Side-chain requirements of a minibinder against an XRE family transcriptional regulator

A helical tyrosine, with three residues of the starting binder gathered against it, marks this site on an XRE family transcriptional regulator from Lachnospiraceae. The binder has 71 residues and meets the target mainly through its second helix. All structures and binding effects described here are computed rather than measured.

Target sequence: MRKKSTDELLKLIQQENKLESFLQANADEFEHTTLCAELNRLLIEHSKTKADIVRFSLLDKTYTYQIFDGSRPNPSRNKLLAICLAMNATLDETQRILRLGHYQPLYPRNIRDSVIIYSITHHTSVMDTNQILYDMGKELLG

Starting binder sequence: SERLLEELIREIRRILEEGVEDFRSKVLKALESGKPVDKADVGEIGQDVLMKVVARIRKAVREFLERVRAQ

Structure prediction before any mutation:
């Protein structure tokens, strides 16, 4: 069965009179994965190794491996964005990673976020993205 | 344009000196947090500082080259 859109699910829960029944009937609509699990899934999806992520994210090797093994469960938003660029993740995948990390999504009316969305879409390296951000006086990825 | 190169070298020295102080400050802050600090924590602080230093040096070199070309 096709999953409902976020708007469809929001309308259903707002109209619902019996929460327990709603939760049981819509169990497949709820988020079941963790940040760590999704990051590891993306490695497989994009045919990347953790070494590739270290190389292209410019993050510390040991720290990065600890993110993927779960011993660093709360990496910063900027570290997650560097990893997503290194992963060649899509914008949708990046937004999902940010949500699982409990961070604000990339918002295109924010100029720093616009640069990052551009980099994701056009596969700009972390180093080159950081040069653009630095030149604009913005906080860097990583 | 030996003068312009000397100016670039002084700027790079300043950038490097500020990077060293940034590293020192961040390591001290981590040590004072009360949490254990290991090799990975220090390594990540180092990479964070290096990313900023590299961006600053690249900008300084680009500006130096633009000034050389304008002569």

The tyrosine is target Y134, contacted by binder A55, R56 and K59. Nearby, binder R58 and R62 pair with target D128 and D135. Binder M51 rests mid-interface against target L58 and G142, and at the far end binder D38 and D41 pair with target R72. Each design is made from and compared with the reference, the best binder so far, initially the starting sequence. Edited positions always belong to the binder.

Design 1. Taken on its own, R to Y at position 62 appears to disfavor predicted binding. R62, on helix 2, forms a salt bridge with target D135, whereas the uncharged tyrosine finds no steady partner. The lost charge pair is the likely cost, and R62 stays.

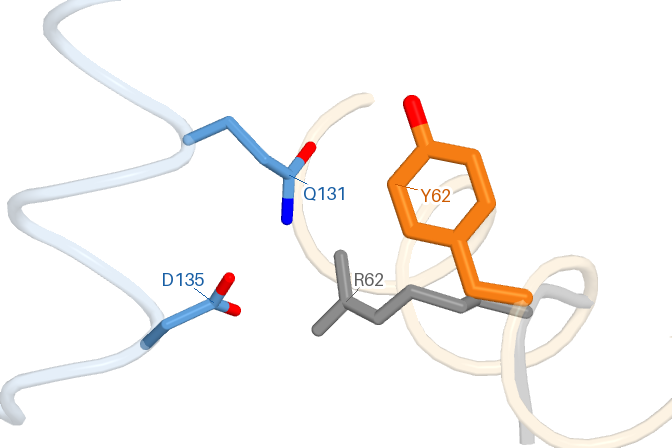
R to Y at position 62 beside target Q131 and D135, with the old side chain gray, the new one orange and target residues blue. Dashes in these pictures mark polar contacts in a single prediction; some don't hold up in repeat predictions, and the text doesn't count them.

Design 2. After M to D at position 51, the predicted affinity is far lower. Methionine lies against target loop residues L58 and G142, and with aspartate the binder cannot be placed reliably. A short, charged side chain probably suits this nonpolar contact poorly. The edit is dropped.

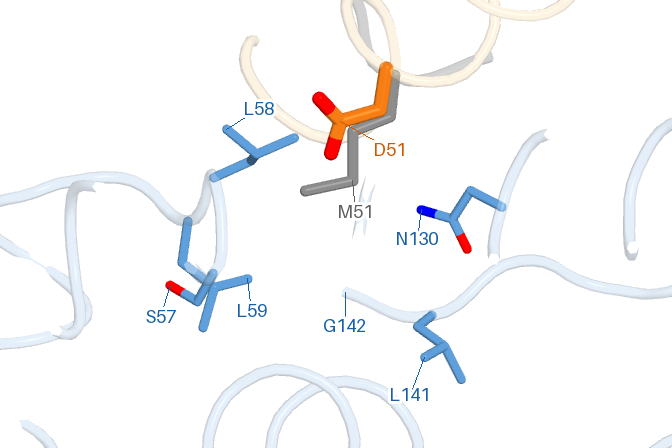
M to D at position 51, overlaid on the reference pose, near target L58, L59 and G142.

Design 3. The M to Y change at position 51 seems to hurt modelled binding severely. No dependable pose emerges to show what replaces the contacts with target L58 and G142, although a rigid ring may not fit where flexible methionine does. M51 stays.

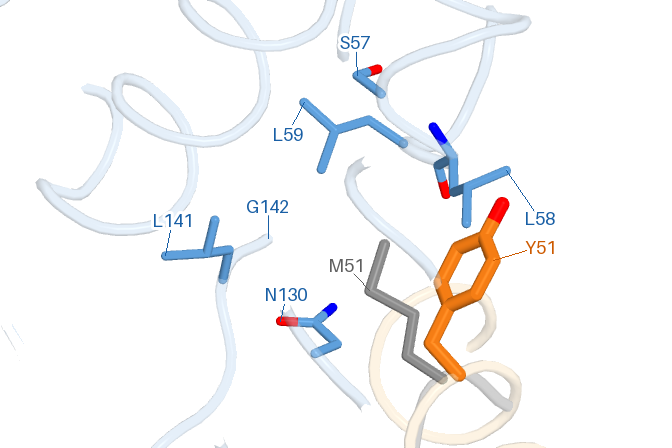
M to Y at position 51, overlaid on the reference pose, near target L58, L59 and G142.

Design 4. By itself, R to L at position 62 is predicted to disfavor binding. The pose is uncertain, but leucine, like tyrosine, cannot supply the salt bridge to target D135. The reference is unchanged.

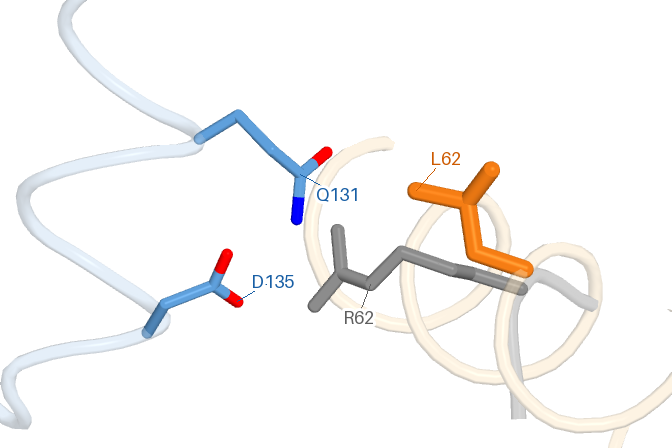
R to L at position 62, with target Q131 and D135.

Design 5. After E to Q at position 44, the computed affinity is higher. On helix 2, E44 hydrogen-bonds to the backbone of target D60, lies against D60, Y63 and K79, and forms a salt bridge with K79. Glutamine gives up the salt bridge but keeps the rest, and both it and binder M51 now reach target L59. A neutral amide may sit more comfortably beside the acidic D60. This design becomes the reference.

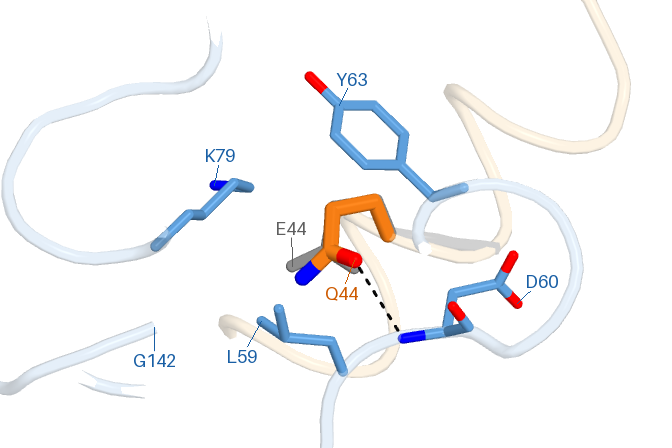
E to Q at position 44 among target L59, D60, Y63 and K79.

Design 6. The paired changes M to E at position 51 and A to L at position 55 seem to hurt predicted binding greatly. Residue 51 leaves target L58, L59 and G142 for M127 and N130, hydrogen-bonding to the latter. L55 touches more of the target than alanine but lacks its backbone hydrogen bond to target Q131, and binder R58 loses target M127. The two edits cannot be separated here, and neither is kept.

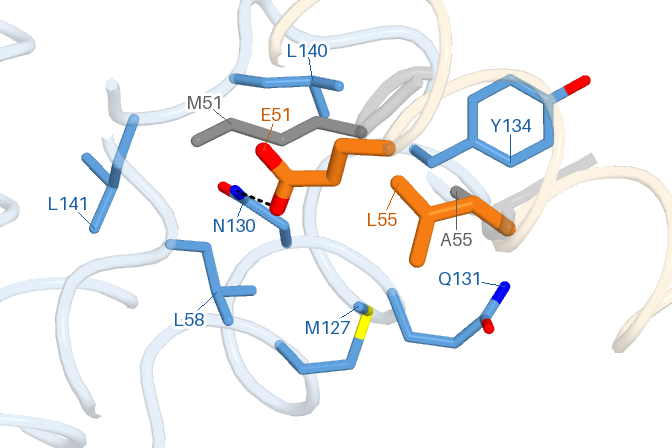
M to E at position 51 and A to L at position 55, with target L58, M127, N130, Q131 and Y134.

Design 7. Taken on its own, K to R at position 39 appears binding-neutral in the prediction. K39, early in helix 2, has no steady target contact. Arginine only grazes target T62, while binder A40 loses contact with target Y63. The reference stands.

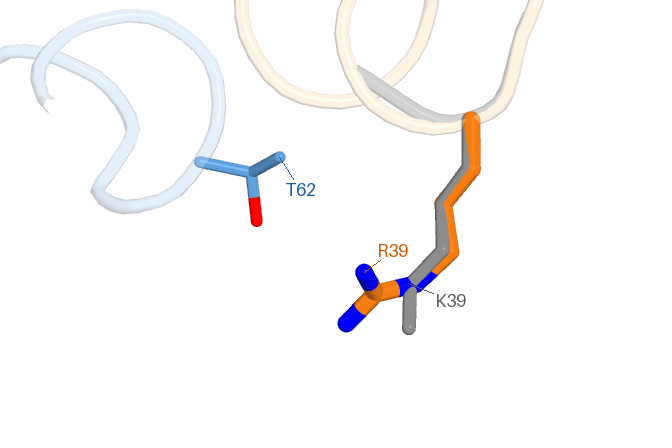
K to R at position 39 near target T62.

Design 8. After R to I at position 62, the expected affinity is lower. Isoleucine makes no lasting contact in place of the salt bridge to target D135. Aromatic and aliphatic replacements thus fare alike, suggesting that charge is what matters, and R62 is retained.

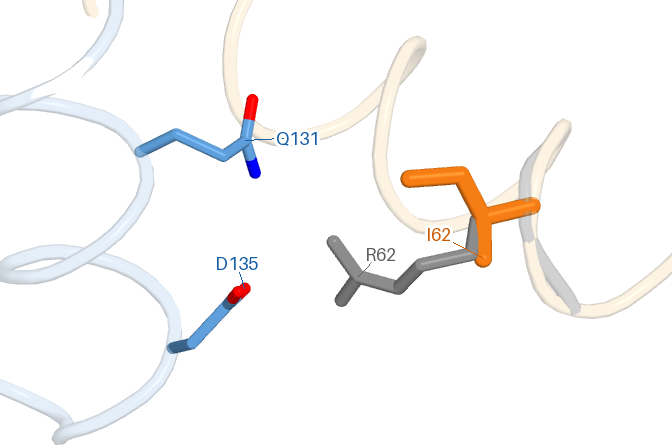
R to I at position 62, with target Q131 and D135.

Design 9. The R to E change at position 3 seems to do nothing to computed binding. Neither side chain engages the target from this helix 1 position, which probably explains why a charge reversal is tolerated. The edit is not carried forward.

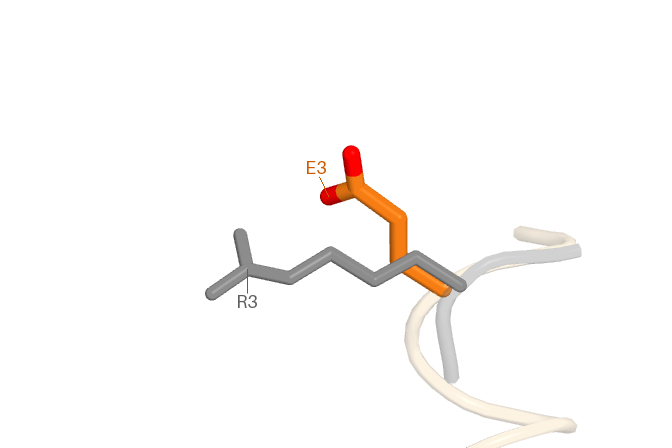
R to E at position 3, with no target residue near enough to draw.

Design 10. Taken together, K to R at position 39 and D to N at position 48 appear to favor predicted binding. R39 has no steady target contact. In mid-helix 2, D48 pairs with target K79 in the reference, whereas N48 hydrogen-bonds to the backbone of target G142; binder M51 meanwhile loses target L59. Because R39 alone is neutral in design 7, N48 is the likely source of the gain, perhaps because an amide can donate a hydrogen bond and a carboxylate cannot. Both edits enter the reference.

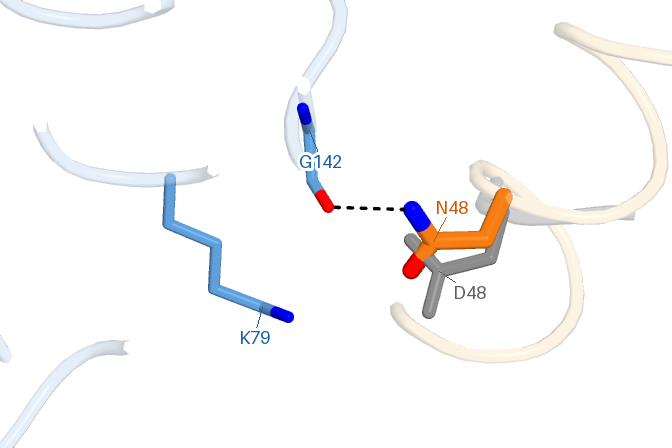
D to N at position 48, with target K79 and G142.

Design 11. After M to L at position 51, the modelled affinity is far lower. Leucine still meets target L58 but no longer G142, and binder Q47 loses target D60. Hydrophobicity alone therefore seems insufficient, and the long, unbranched shape of methionine may matter as well. M51 remains.

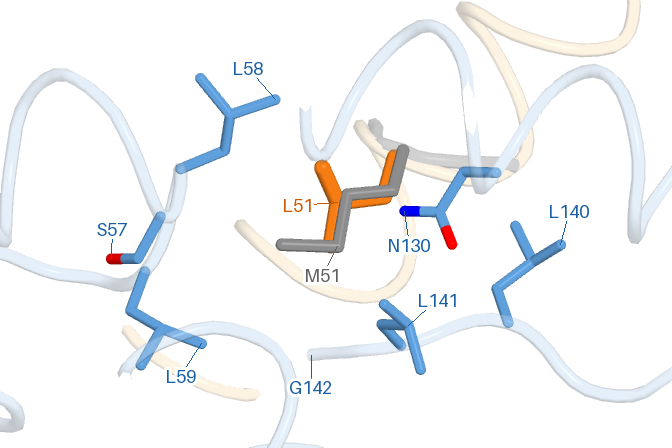
M to L at position 51 near target L58, L59 and G142.

Design 12. The A to I change at position 55 seems to hurt predicted binding. Isoleucine keeps target Y134 and adds packing against M127, N130 and Q131, but loses the backbone hydrogen bond to Q131. Binder M51 shifts from target G142 to N130, and binder R58 stops packing against target M127 and Q131. The added bulk probably unsettles these neighbors, outweighing gains such as a salt bridge from binder K59 to target D135. A55 stays.

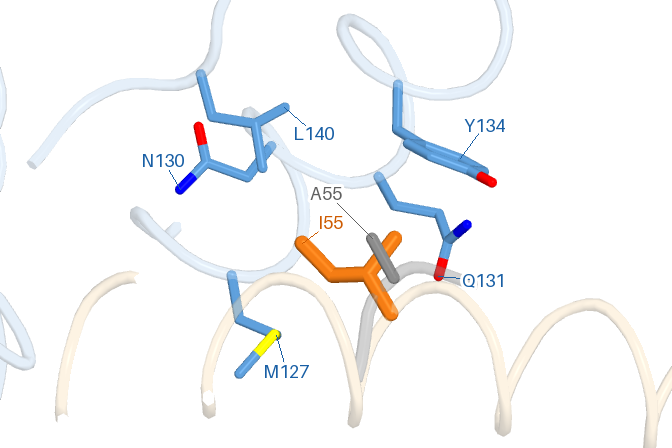
A to I at position 55 among target M127, N130, Q131 and Y134.

Design 13. In combination, D to L at position 38 and R to Y at position 56 are predicted to disfavor binding strongly. In the reference, loop residue D38 pairs with target R72, and R56 lies against target Y134. Leucine cannot keep that salt bridge, but the complex is too uncertain to interpret and neither edit is isolated. Both are discarded.

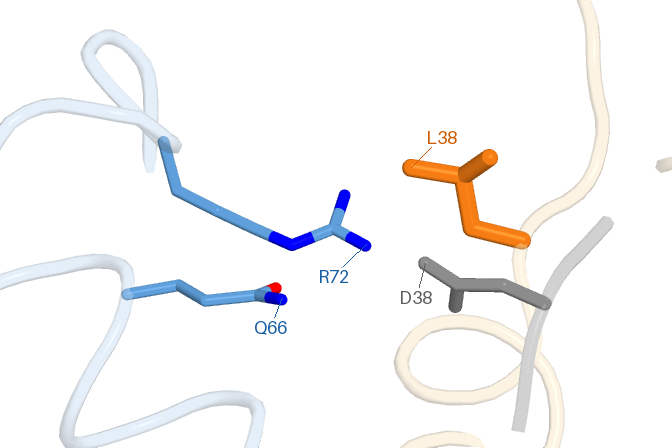
D to L at position 38 near target Q66 and R72.

Design 14. After R to Q at position 56 and K to P at position 59, the computed affinity is far lower. Both original residues rest on target Y134. Q56 keeps that contact and adds a hydrogen bond, while P59 only brushes target Q131. Binder R62 loses its salt bridge, and binder Q47 its hydrogen bond to the target L58 backbone. Proline may distort helix 2, although its effect is not tested alone. The reference holds.

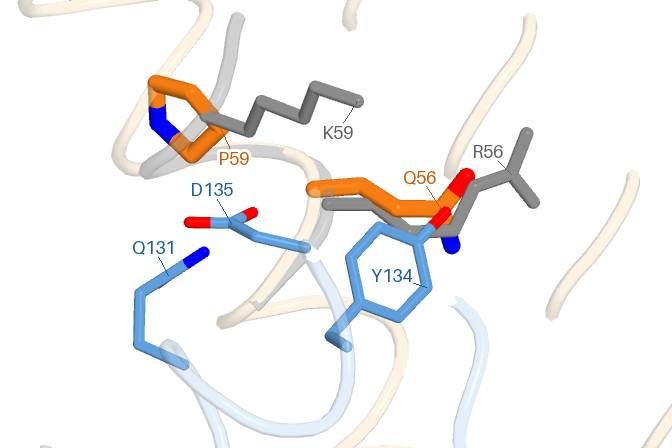
R to Q at position 56 and K to P at position 59, with target Q131, Y134 and D135.

Design 15. The K to T change at position 52 seems to help predicted binding. From helix 2, lysine lightly touches target Y134 and L140, and threonine only L140, while binder Q47 loses its hydrogen bond to the target L58 backbone. These contacts do not explain the gain. This design becomes the reference.

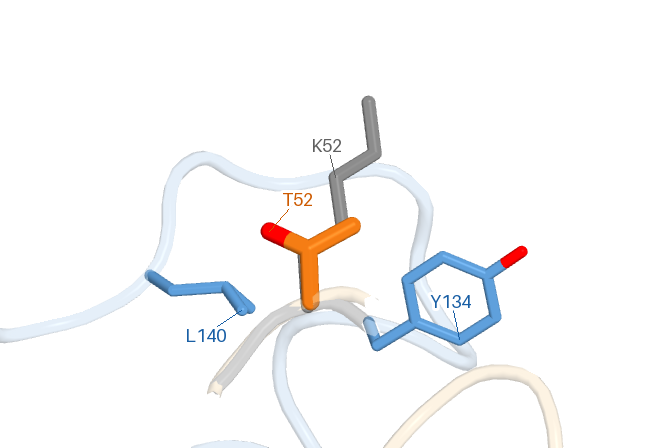
K to T at position 52 beside target Y134 and L140.

Design 16. Taken together, R to S at position 56 and R to M at position 58 appear to disfavor modelled binding. S56 stays against target Y134 and hydrogen-bonds to it. R58 lies along target M127 and Q131, hydrogen-bonds to Q131 and pairs with D128, whereas M58 merely skims Q131. Losing that network is a plausible but unisolated cause. Neither edit is kept.

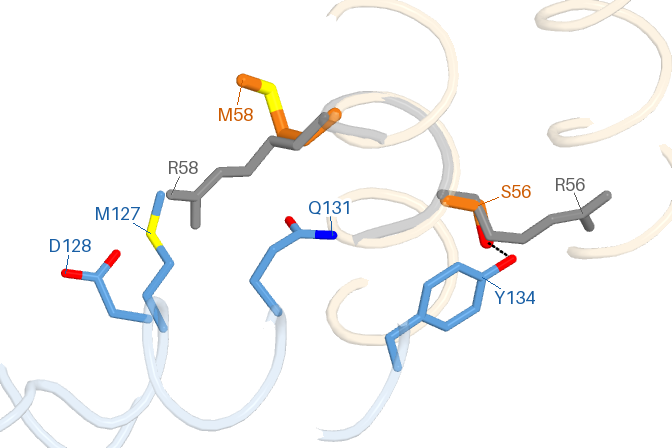
R to S at position 56 and R to M at position 58, with target M127, D128, Q131 and Y134.

Design 17. After G to S at position 43 and A to L at position 55, the predicted affinity is lower. Serine, on helix 2, turns a faint contact with target D60 into a hydrogen bond. L55 spreads over target N130, Q131, Y134 and L140 but lacks the backbone hydrogen bond of alanine. Binder M51 leaves target G142, and binder R58 loses packing against target Q131. The resemblance to design 12 suggests crowding at position 55, though S43 may contribute. The reference is retained.

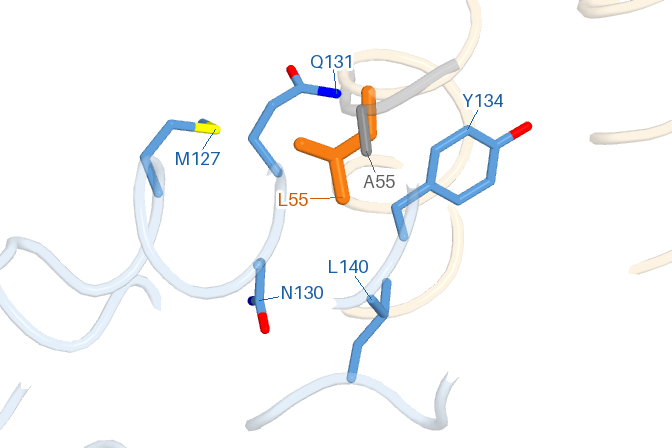
A to L at position 55 among target N130, Q131, Y134 and L140.

The best binder overall is design 15, predicted to bind far better than the start. It carries K to R at position 39, E to Q at position 44, D to N at position 48 and K to T at position 52, and its interface is modelled with confidence.

Final binder sequence: SERLLEELIREIRRILEEGVEDFRSKVLKALESGKPVDRADVGQIGQNVLMTVVARIRKAVREFLERVRAQ

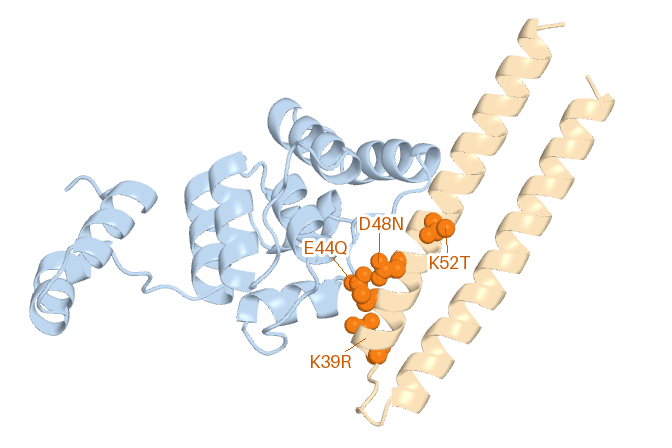
The final complex, with the target pale blue, the binder pale orange and side chains that differ from the start as orange spheres.

The predictions favor a binder helix with charge pairs at the ends of the interface and neutral side chains in the middle. Binder D38 and D41 face target R72, while binder R58 and R62 face target D128 and D135; of these, only R62 is tested alone. Between them, the predictions prefer amides to acids at positions 44 and 48, hydrogen-bonded to the target backbone at D60 and G142. They also favor methionine at 51 against target L58 and G142, a small alanine at 55 beside target Q131 and Y134, and, for unclear reasons, threonine over lysine at 52. Binder R56 and K59 complete the packing around target Y134. The changes to avoid are acidic, aromatic or branched residues at 51, bulk at 55, loss of the positive charge at 62 and, less certainly, loss of charge at 38 or 58 and proline within the binding helix.